# Refining a minibinder against the ATP synthase epsilon chain

The target is the epsilon chain of ATP synthase from a Thermotogota bacterium.

Target sequence: MTKFPVLVCTPTEIVFEGECELVGFKTLEGWMGVLARRAPFVGLLDIEEVKLQTEEGKSIHLLVDGGLIEADGERVTIVTSRVENPEKIDLHLAEQALKEAEKAVQEAQSEIEKARALAEFRRASARVKSLERRSRTRL

The site consists mainly of beta strands and their adjoining loops, with nonpolar side chains lying among charged ones. The binder is a 68-residue protein with three helices.

Starting binder: MTEEERKKIRKELRETIEKAMKLAKEEGDPDLFFDSILAFLEKLAKEYPSQSIKEAYEKFRKYIEERR

The predicted pose of the binder on its target:
């Protein structure tokens, strides 16, 4: 398969810079994949795992906090506010954070508080979902 | 859009990201990172009018606002 350069960054670091055969990601419209020489596009990422396939049978998974993906036919760039390694997520802490986020949504008293609490809830939910995915696909 | 224009845009985007990261770190403000990239998209939409660039700008603006 043809490889192409991929950059994943946050405000503070370049999380990945290398070549991939495929980039898998989720937009608000569903799951998509990018291969070499794809027609240019720009899209909005959902809060979900991004798959970076570097070699056949080898993939890196990064949990992103939404963001922008730009594919120009020769390179893919992902810009996100936060990236987390799904393999390092602690189940007990993730479940506790989800409960606290649910409580914060219920207790929010202003539109600003509610919007922030919902964002945290979505992040916490994505972290738990990522852990559930890991449990099902241990192989 | 020509291949030369795409190559120029690619280079400018990478430079914008690197400058935005430096600025956000120096000022201690991650919003400056996203605002810098949004400004780049706005400039791009004016310089190379297309529906896809305009949609990217509007979607990214919304993404930033939801996280502010």
């Amino acid at each position: 398969m043809t490889k192409f350069p991929v950059l994943v960054c946050t405000p503070t670091e370049i999380v990945f810079e290398g070549e991939c055969e495929l980039v898998g990601f989720k937009t608000l419209e569903g799951w998509m994949g990018v291969l070499a020489r794809r027609a240019p596009f720009v899209g909005l990422l959902d809060i979900e795992e991004v798959k970076l396939q570097t070699e056949e049978g080898k993939s890196i998974h990064l949990l992103v906090d939404g963001g922008l993906i730009e594919a120009d036919g020769e390179r893919v760039t992902i810009v996100t506010s936060r990236v987390e390694n799904p393999e390092k997520i602690d189940l007990h802490l993730a479940e506790q954070a989800l409960k606290e986020a649910e409580k914060a949504v219920q207790e929010a008293q202003s539109e600003i508080e509610k919007a922030r609490a919902l964002a945290e809830f979505r992040r916490a939910s994505a972290r738990v979902k990522s852990l559930e995915r890991r449990s099902r696909t241990r192989l | 859009m020509t291949e030369e224009e795409r190559k120029k845009i690619r280079k400018e985007l990478r430079e914008t990201i690197e400058k935005a990261m430096k600025l956000a770190k120096e000022e201690g403000d991650p919003d400056l990172f996203f605002d810098s990239i949004l400004a780049f998209l706005e400039k791009l939409a004016k310089e190379y009018p297309s529906q896809s660039i305009k949609e990217a700008y509007e979607k990214f603006r919304k993404y930033i606002e939801e996280r502010r």

All structures and outcomes here are computed, so each change in binding is a prediction rather than a measurement. Each mutant is made from, and compared with, the best design so far, called the baseline.

## 1. P30V+F33Y+F60Y

P30V+F33Y+F60Y is predicted to impair binding. In the baseline, binder Pro30 and Phe33 meet target Pro11, with Phe33 also reaching target Thr10 and Val79, while binder Phe60 rests against target Leu68. The tyrosines may bring hydroxyls into nonpolar surroundings, but the mutant cannot be placed reliably on the target, so its contacts are unknown.

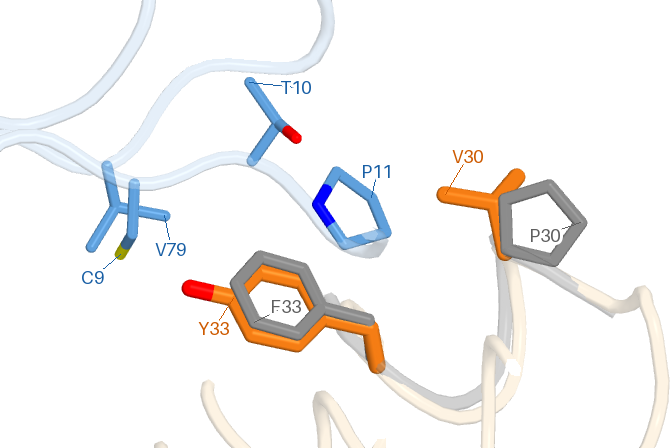
F33Y and P30V are overlaid on the baseline pose near target Pro11 and Val79, with old side chains gray, new ones orange and target residues blue. Dashes in these pictures mark polar contacts in a single prediction; the discussion ignores those that don't recur across predictions.

## 2. F34K+R67Y

With F34K+R67Y, predicted binding is weaker. Binder Phe34 lies against target Pro11, Val79, Thr80 and Ser81, and binder Arg67 forms a salt bridge with target Asp65 and a hydrogen bond to its backbone. Tyrosine cannot keep that charge pairing, and lysine puts a charge beside nonpolar residues. Either could matter, and the new pose is uncertain.

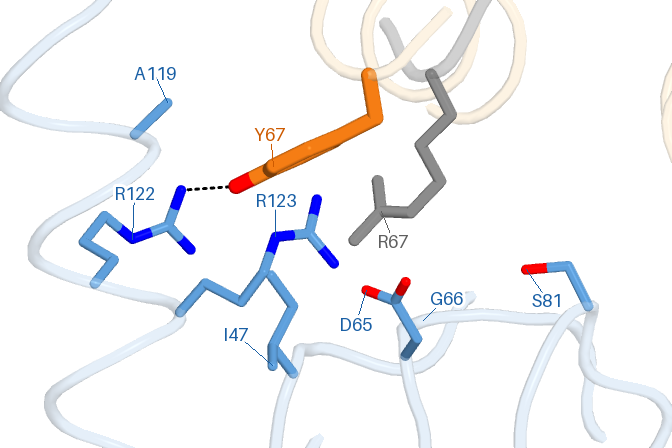
R67Y is shown with target Asp65, Ser81 and Arg123.

## 3. Y63T

Y63T alone is computed to be unfavorable. Binder Tyr63 lies across target Leu44, Gly66 and Gly67, hydrogen bonding to the backbone of target Asp65 and Ser81 and to the Ser81 side chain. Glycines leave room for a flat ring to approach the backbone. The mutant has no dependable pose, but threonine is probably too short to span this surface.

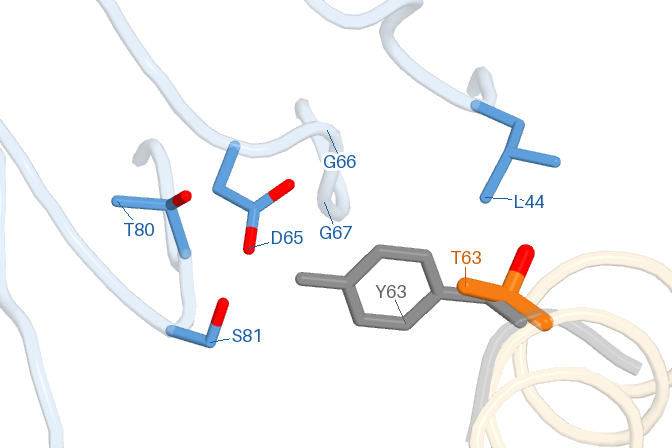
Y63T is overlaid on the baseline pose beside target Leu44, Gly66, Gly67 and Ser81.

## 4. R10N+F34R+R68E

R10N+F34R+R68E gives a predicted loss. Binder Arg10 forms salt bridges with target Asp72 and Glu74, which neutral asparagine cannot do. The other substitutions replace the binder's Phe34 ring and reverse the charge of its Arg68, which only grazes target Arg116. Lost charge pairing is a plausible cause, though the mutant's contacts are unresolved.

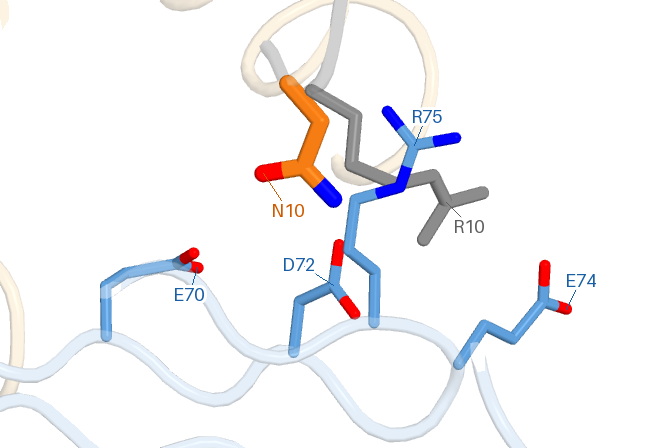
R10N is superimposed on the baseline pose near target Asp72 and Glu74.

## 5. R14K

R14K is predicted to be harmful. Binder Arg14 touches target Leu7 and pairs with target Glu17, while sitting near the like charge of target Arg75. Lysine keeps the charge but has less reach and fewer hydrogen bond donors. That may matter in this baseline, although no trustworthy pose emerges to show it.

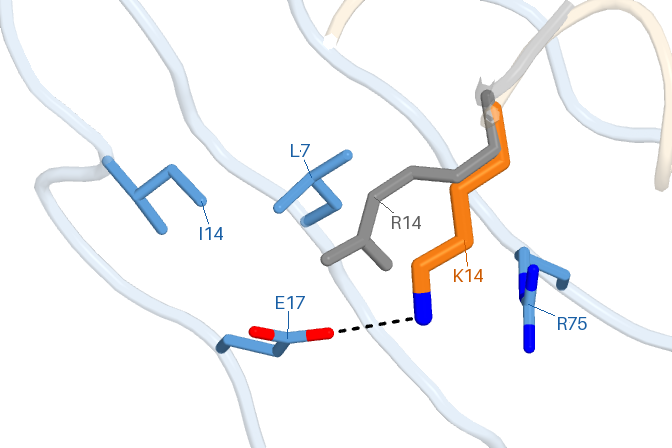
R14K is shown with target Leu7, Glu17 and Arg75.

## 6. R14H+R67A

For R14H+R67A, predicted binding is weaker. The binder gives up the arginines that pair with target Glu17 and Asp65. Histidine is mostly neutral and alanine is small and uncharged, so neither is likely to replace those salt bridges. Where the mutant sits is unclear.

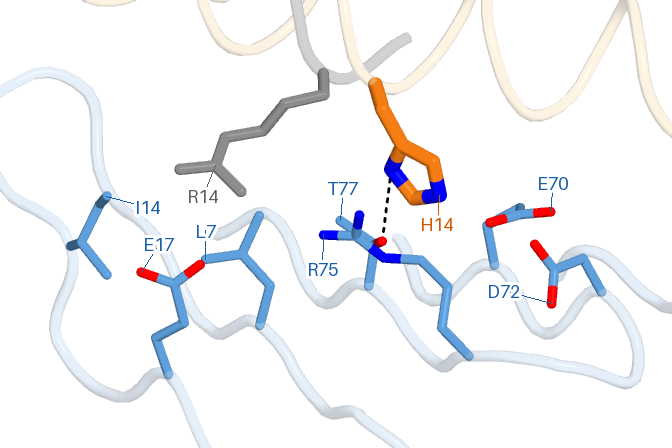
R14H appears among target Leu7, Glu17 and Arg75.

## 7. R6W+F34D

R6W+F34D is computed to be unfavorable. Binder Arg6 only brushes target Pro40, so it has little contact to lose. Aspartate at binder position 34, however, would put a negative charge near target Pro11 and Val79, where shedding water could be costly. The pose is uncertain, and this mutant alone cannot separate the two effects.

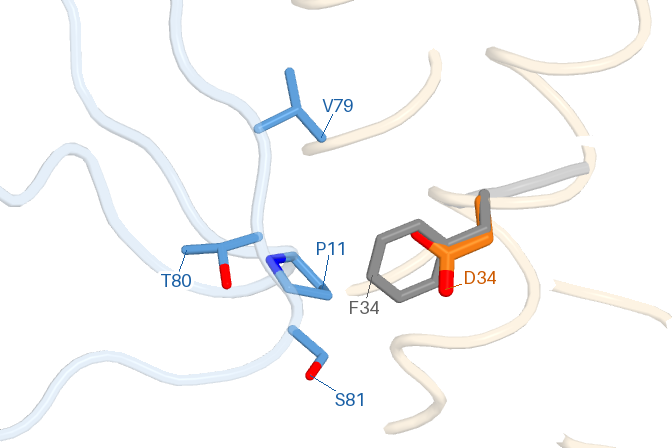
F34D is overlaid on the baseline pose near target Pro11 and Val79.

## 8. E3D+F33H+Y63H

E3D+F33H+Y63H is predicted to impair binding. Binder Glu3 lies near target Glu74, and aspartate retains that like charge. The histidines offer smaller, more polar rings where binder Phe33 meets target Pro11 and binder Tyr63 covers target Gly66 and Gly67. They may fill these spaces poorly, but the prediction settles on no clear arrangement.

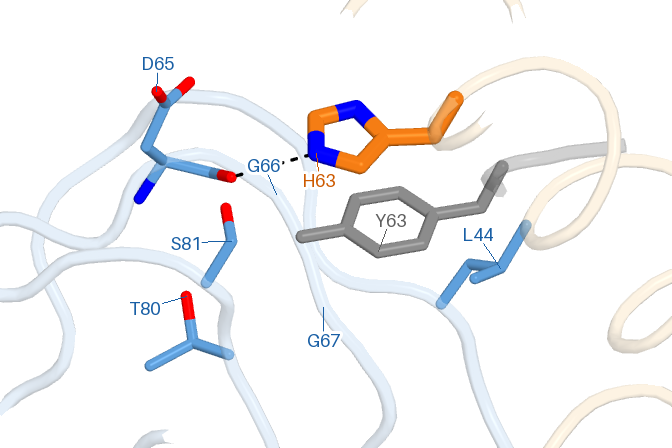
Y63H is shown with target Leu44, Asp65, Gly66, Gly67 and Ser81.

## 9. I17T+P30L+L41F

The result of I17T+P30L+L41F is a predicted loss. Binder Ile17 touches target Cys9, binder Pro30 touches target Pro11, and binder Leu41 just reaches target Leu68. The mutant changes polarity, backbone rigidity and bulk at once, and without a reliable pose the cause remains open.

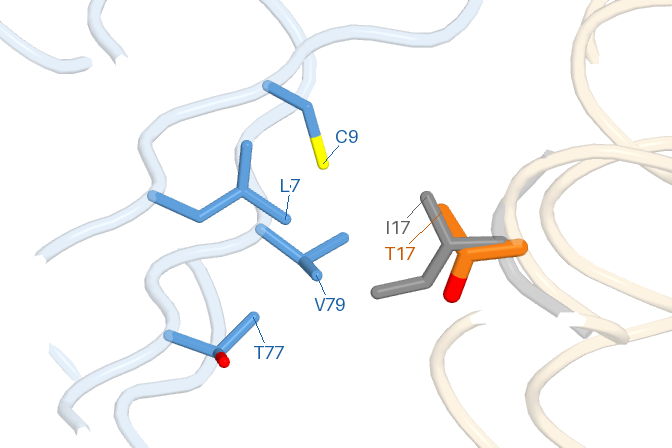
I17T is laid over the baseline pose near target Leu7, Cys9 and Val79.

## 10. E3R+F34V

E3R+F34V is predicted to be harmful, so the starting design remains the baseline. Arginine at binder position 3 should remove the repulsion with target Glu74, while valine at position 34 offers less surface to target Pro11 and Val79. The new contacts cannot be established, but any benefit from the charge reversal appears insufficient.

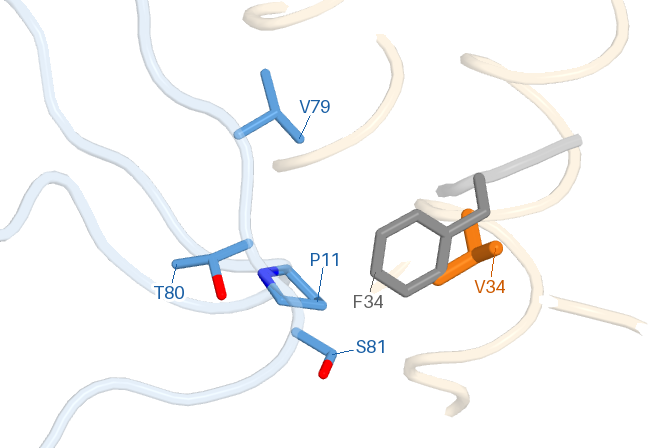
F34V is shown beside target Pro11, Val79, Thr80 and Ser81.

## 11. R6W+S52M

R6W+S52M gives a large predicted gain. Where binder Arg6 hardly reached target Pro40, Trp6 lies against both Pro40 and Val42. Binder Ser52 had no consistent contact, whereas Met52 meets target Phe41 and Val42. Elsewhere, binder Leu41 settles against target Leu68, and binder Glu3 is no longer close to target Glu74.

The large nonpolar side chains probably help by covering a hydrophobic patch from helices 1 and 3. Neither is tested alone, and R6W was also part of the predicted loss with F34D, so the credit belongs to the pair. Both enter the baseline.

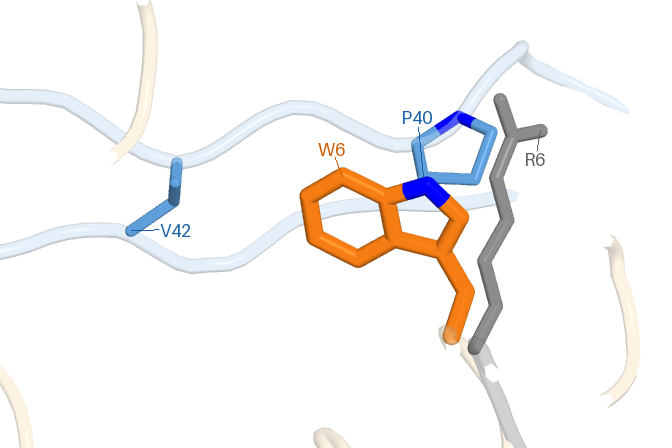
R6W is shown with target Pro40 and Val42, with the old binder laid onto the new pose.

## 12. K59Q

K59Q is predicted to improve binding and is carried forward. Binder Gln59 touches target Leu28 and Leu44, just as lysine does in the baseline, and binder Phe60 now also reaches Leu44. A neutral amide may be easier to accommodate beside these leucines than a charged amine.

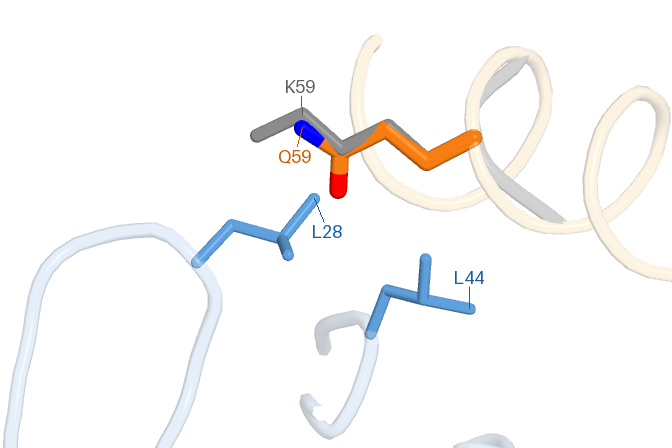
K59Q is shown with target Leu28 and Leu44.

## 13. F34K+M52G+F60Y

With F34K+M52G+F60Y, predicted binding is much weaker. Glycine removes the binder side chain covering target Phe41 and Val42, and may loosen helix 3. Binder Phe60 acquires a hydroxyl near target Leu44 and Leu68, and binder position 34 becomes charged near target Pro11. Any of these could contribute, and the mutant's placement is uncertain.

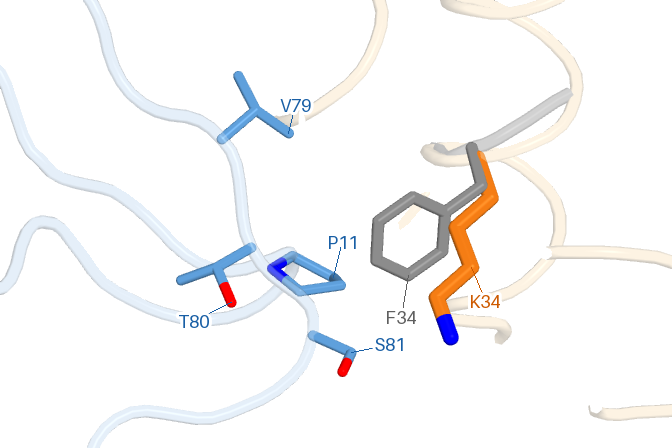
F34K is overlaid on the baseline pose near target Pro11, Thr80 and Ser81.

## 14. I17M

I17M is computed to be strongly unfavorable. Binder Ile17 touches target Val79 in this baseline, and methionine keeps that contact while adding target Leu7 and Cys9. Binder Met21 also gains target Cys9 and binder Arg10 gains a salt bridge to target Glu74, while binder Leu13 loses target Thr77.

These contacts do not explain so large a loss. Ordering a flexible methionine may carry a cost, and a longer list of contacts need not mean a better fit.

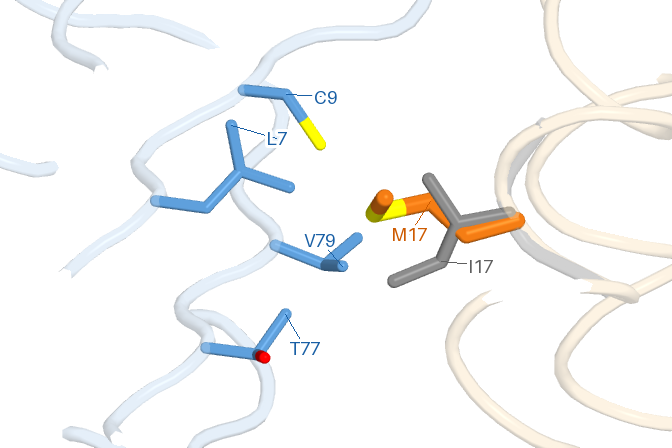
I17M is shown among target Leu7, Cys9, Thr77 and Val79.

## 15. R14L+I37K+L41N

R14L+I37K+L41N brings a large predicted loss. Leucine cannot keep the salt bridge from binder Arg14 to target Glu17. Binder Leu41 contacts target Leu68, which binder Ile37 touches only lightly, so making both polar may disturb that nonpolar region or the binder's own core. No reliable pose is available to distinguish these possibilities.

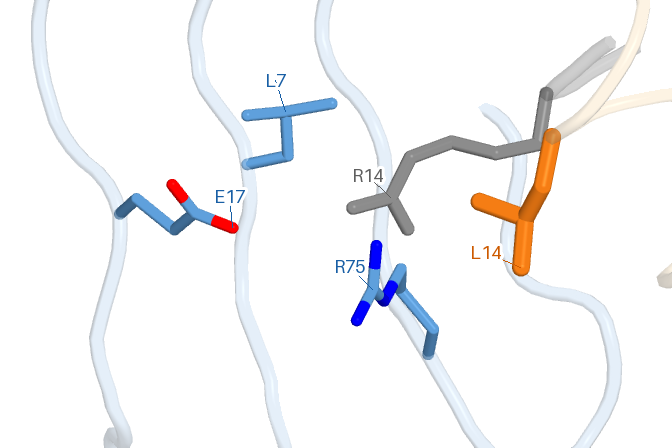
R14L is shown with target Leu7, Glu17 and Arg75.

## 16. L23A+D31N+F34N

L23A+D31N+F34N is computed to be favorable, and all three substitutions join the baseline. Binder positions 23 and 31 make no lasting target contact before or after. Binder Asn34 only skims target Pro11, whereas phenylalanine lay against target Pro11, Thr80 and Ser81.

The new contacts arise elsewhere: binder Met21 reaches target Cys9 and Thr12, and binder Lys25 hydrogen bonds to the Thr12 backbone. Binder Arg67 is no longer near the like charge of target Arg123, though binder Phe33 loses target Thr10. A small resettling of the binder may explain the gain, with no single substitution identifiable as its source. Phe34 is thus replaceable here, and every earlier loss involving it also carried other substitutions.

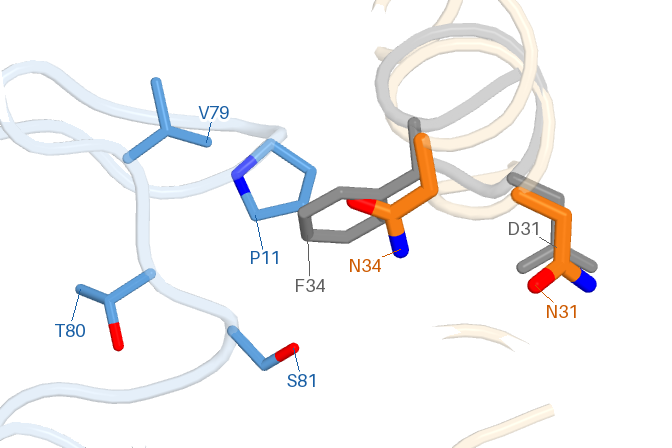
F34N and D31N are shown with target Pro11, Val79, Thr80 and Ser81.

## 17. Y63Q

Y63Q is predicted to impair binding severely. Binder Tyr63 covers target Leu44 and Asp65 through Gly67, with hydrogen bonds to target Asp65 and Ser81. Glutamine can form hydrogen bonds but lacks a broad, rigid ring. Although its pose is unresolved, the result agrees with Y63T in suggesting that polarity alone is not enough.

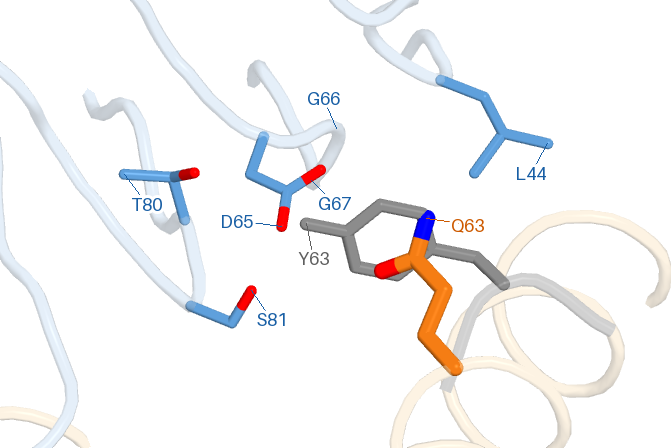
Y63Q appears beside target Leu44, Asp65, Gly66, Gly67 and Ser81.

## 18. R14K

On this baseline, R14K is predicted to be harmless, leaving binding about the same. Binder Lys14 gives up arginine's contacts with target Leu7 and Glu17 and only grazes target Arg75. Binder Lys25 loses its hydrogen bond to target Thr12, and binder Glu3 again approaches target Glu74.

The contacts alone would suggest a loss, as was predicted for R14K in the starting design. Perhaps the interface now has enough support elsewhere to tolerate it. The baseline keeps Arg14.

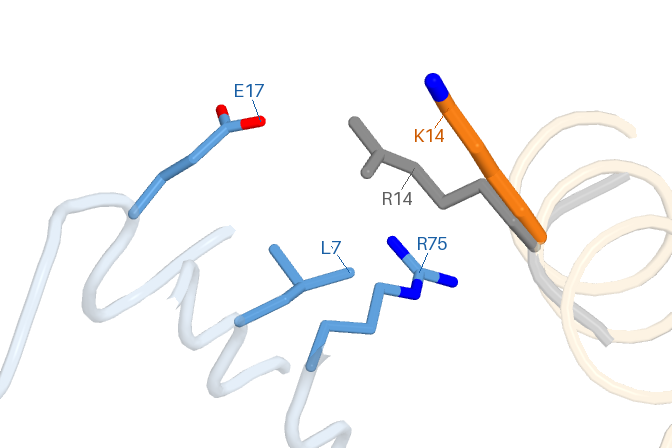
R14K is shown near target Leu7, Glu17 and Arg75.

## 19. Q59L+Y63F

For Q59L+Y63F, predicted binding is much weaker, and the baseline stands. Phenylalanine keeps the ring of binder Tyr63 but lacks the hydroxyl for hydrogen bonding to target Asp65 and Ser81. That is a plausible cause, but binder Gln59, beside target Leu44, changes too, and the mutant cannot be positioned with confidence.

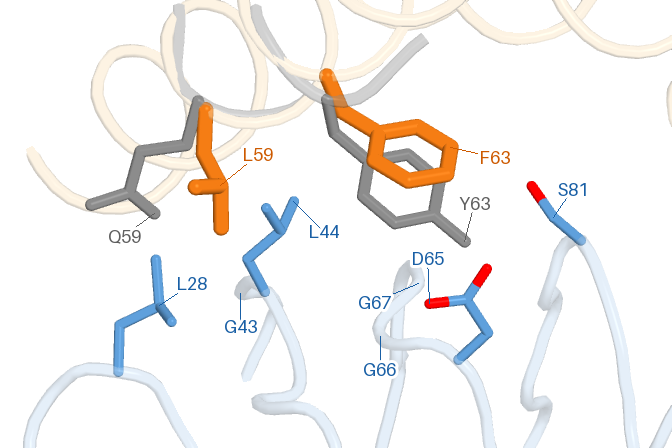
Y63F and Q59L are overlaid on the baseline pose near target Leu28, Leu44, Asp65 and Ser81.

## The resulting design

The best design is mutant 16, which carries R6W+L23A+D31N+F34N+S52M+K59Q relative to the start. Its predicted binding is much stronger than that of the starting design, and its interface is modelled with confidence.

Final binder: MTEEEWKKIRKELRETIEKAMKAAKEEGDPNLFNDSILAFLEKLAKEYPSQMIKEAYEQFRKYIEERR

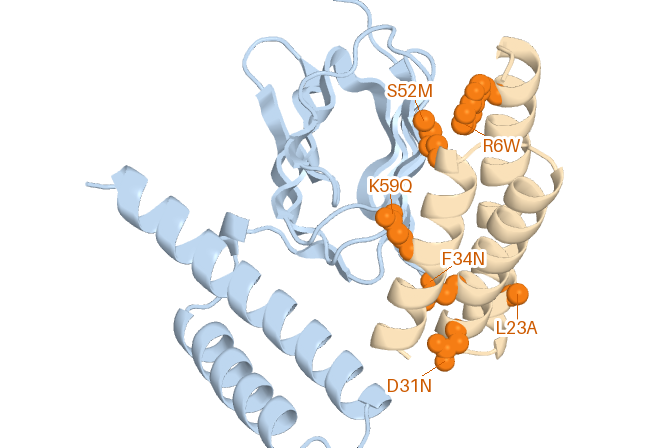
The final complex shows the target in pale blue and the binder in pale orange, with side chains that differ from the start as orange spheres.

## What this target wants from a binder

The predictions favor broad nonpolar coverage. Binder Trp6 and Met52, introduced together with the largest predicted gain, cover target Pro40, Phe41 and Val42. Binder Leu41 and Phe60 meet target Leu68, while binder Ile17, Met21, Pro30 and Phe33 cover the region around target Cys9, Pro11 and Val79. Beside target Leu44, neutral glutamine is favored over lysine at binder position 59.

Among polar contacts, the clearest preference is for tyrosine at binder position 63, with its ring over target Gly66 and Gly67 and its hydrogen bonds to target Asp65 and Ser81. Binder Arg10, Arg14 and Arg67 pair with target Asp72, Glu17 and Asp65, respectively, and binder Glu65 pairs with target Arg116. Of these charged positions, only 14 is tested alone, and its preference for arginine depends on the baseline.

The predictions disfavor replacing binder Tyr63 or exchanging Ile17 for methionine. More tentatively, because the evidence comes from combined substitutions, they favor keeping the binder's phenylalanines at 33 and 60, preserving its salt bridges, and avoiding a charge at position 34, where neutral asparagine is accepted.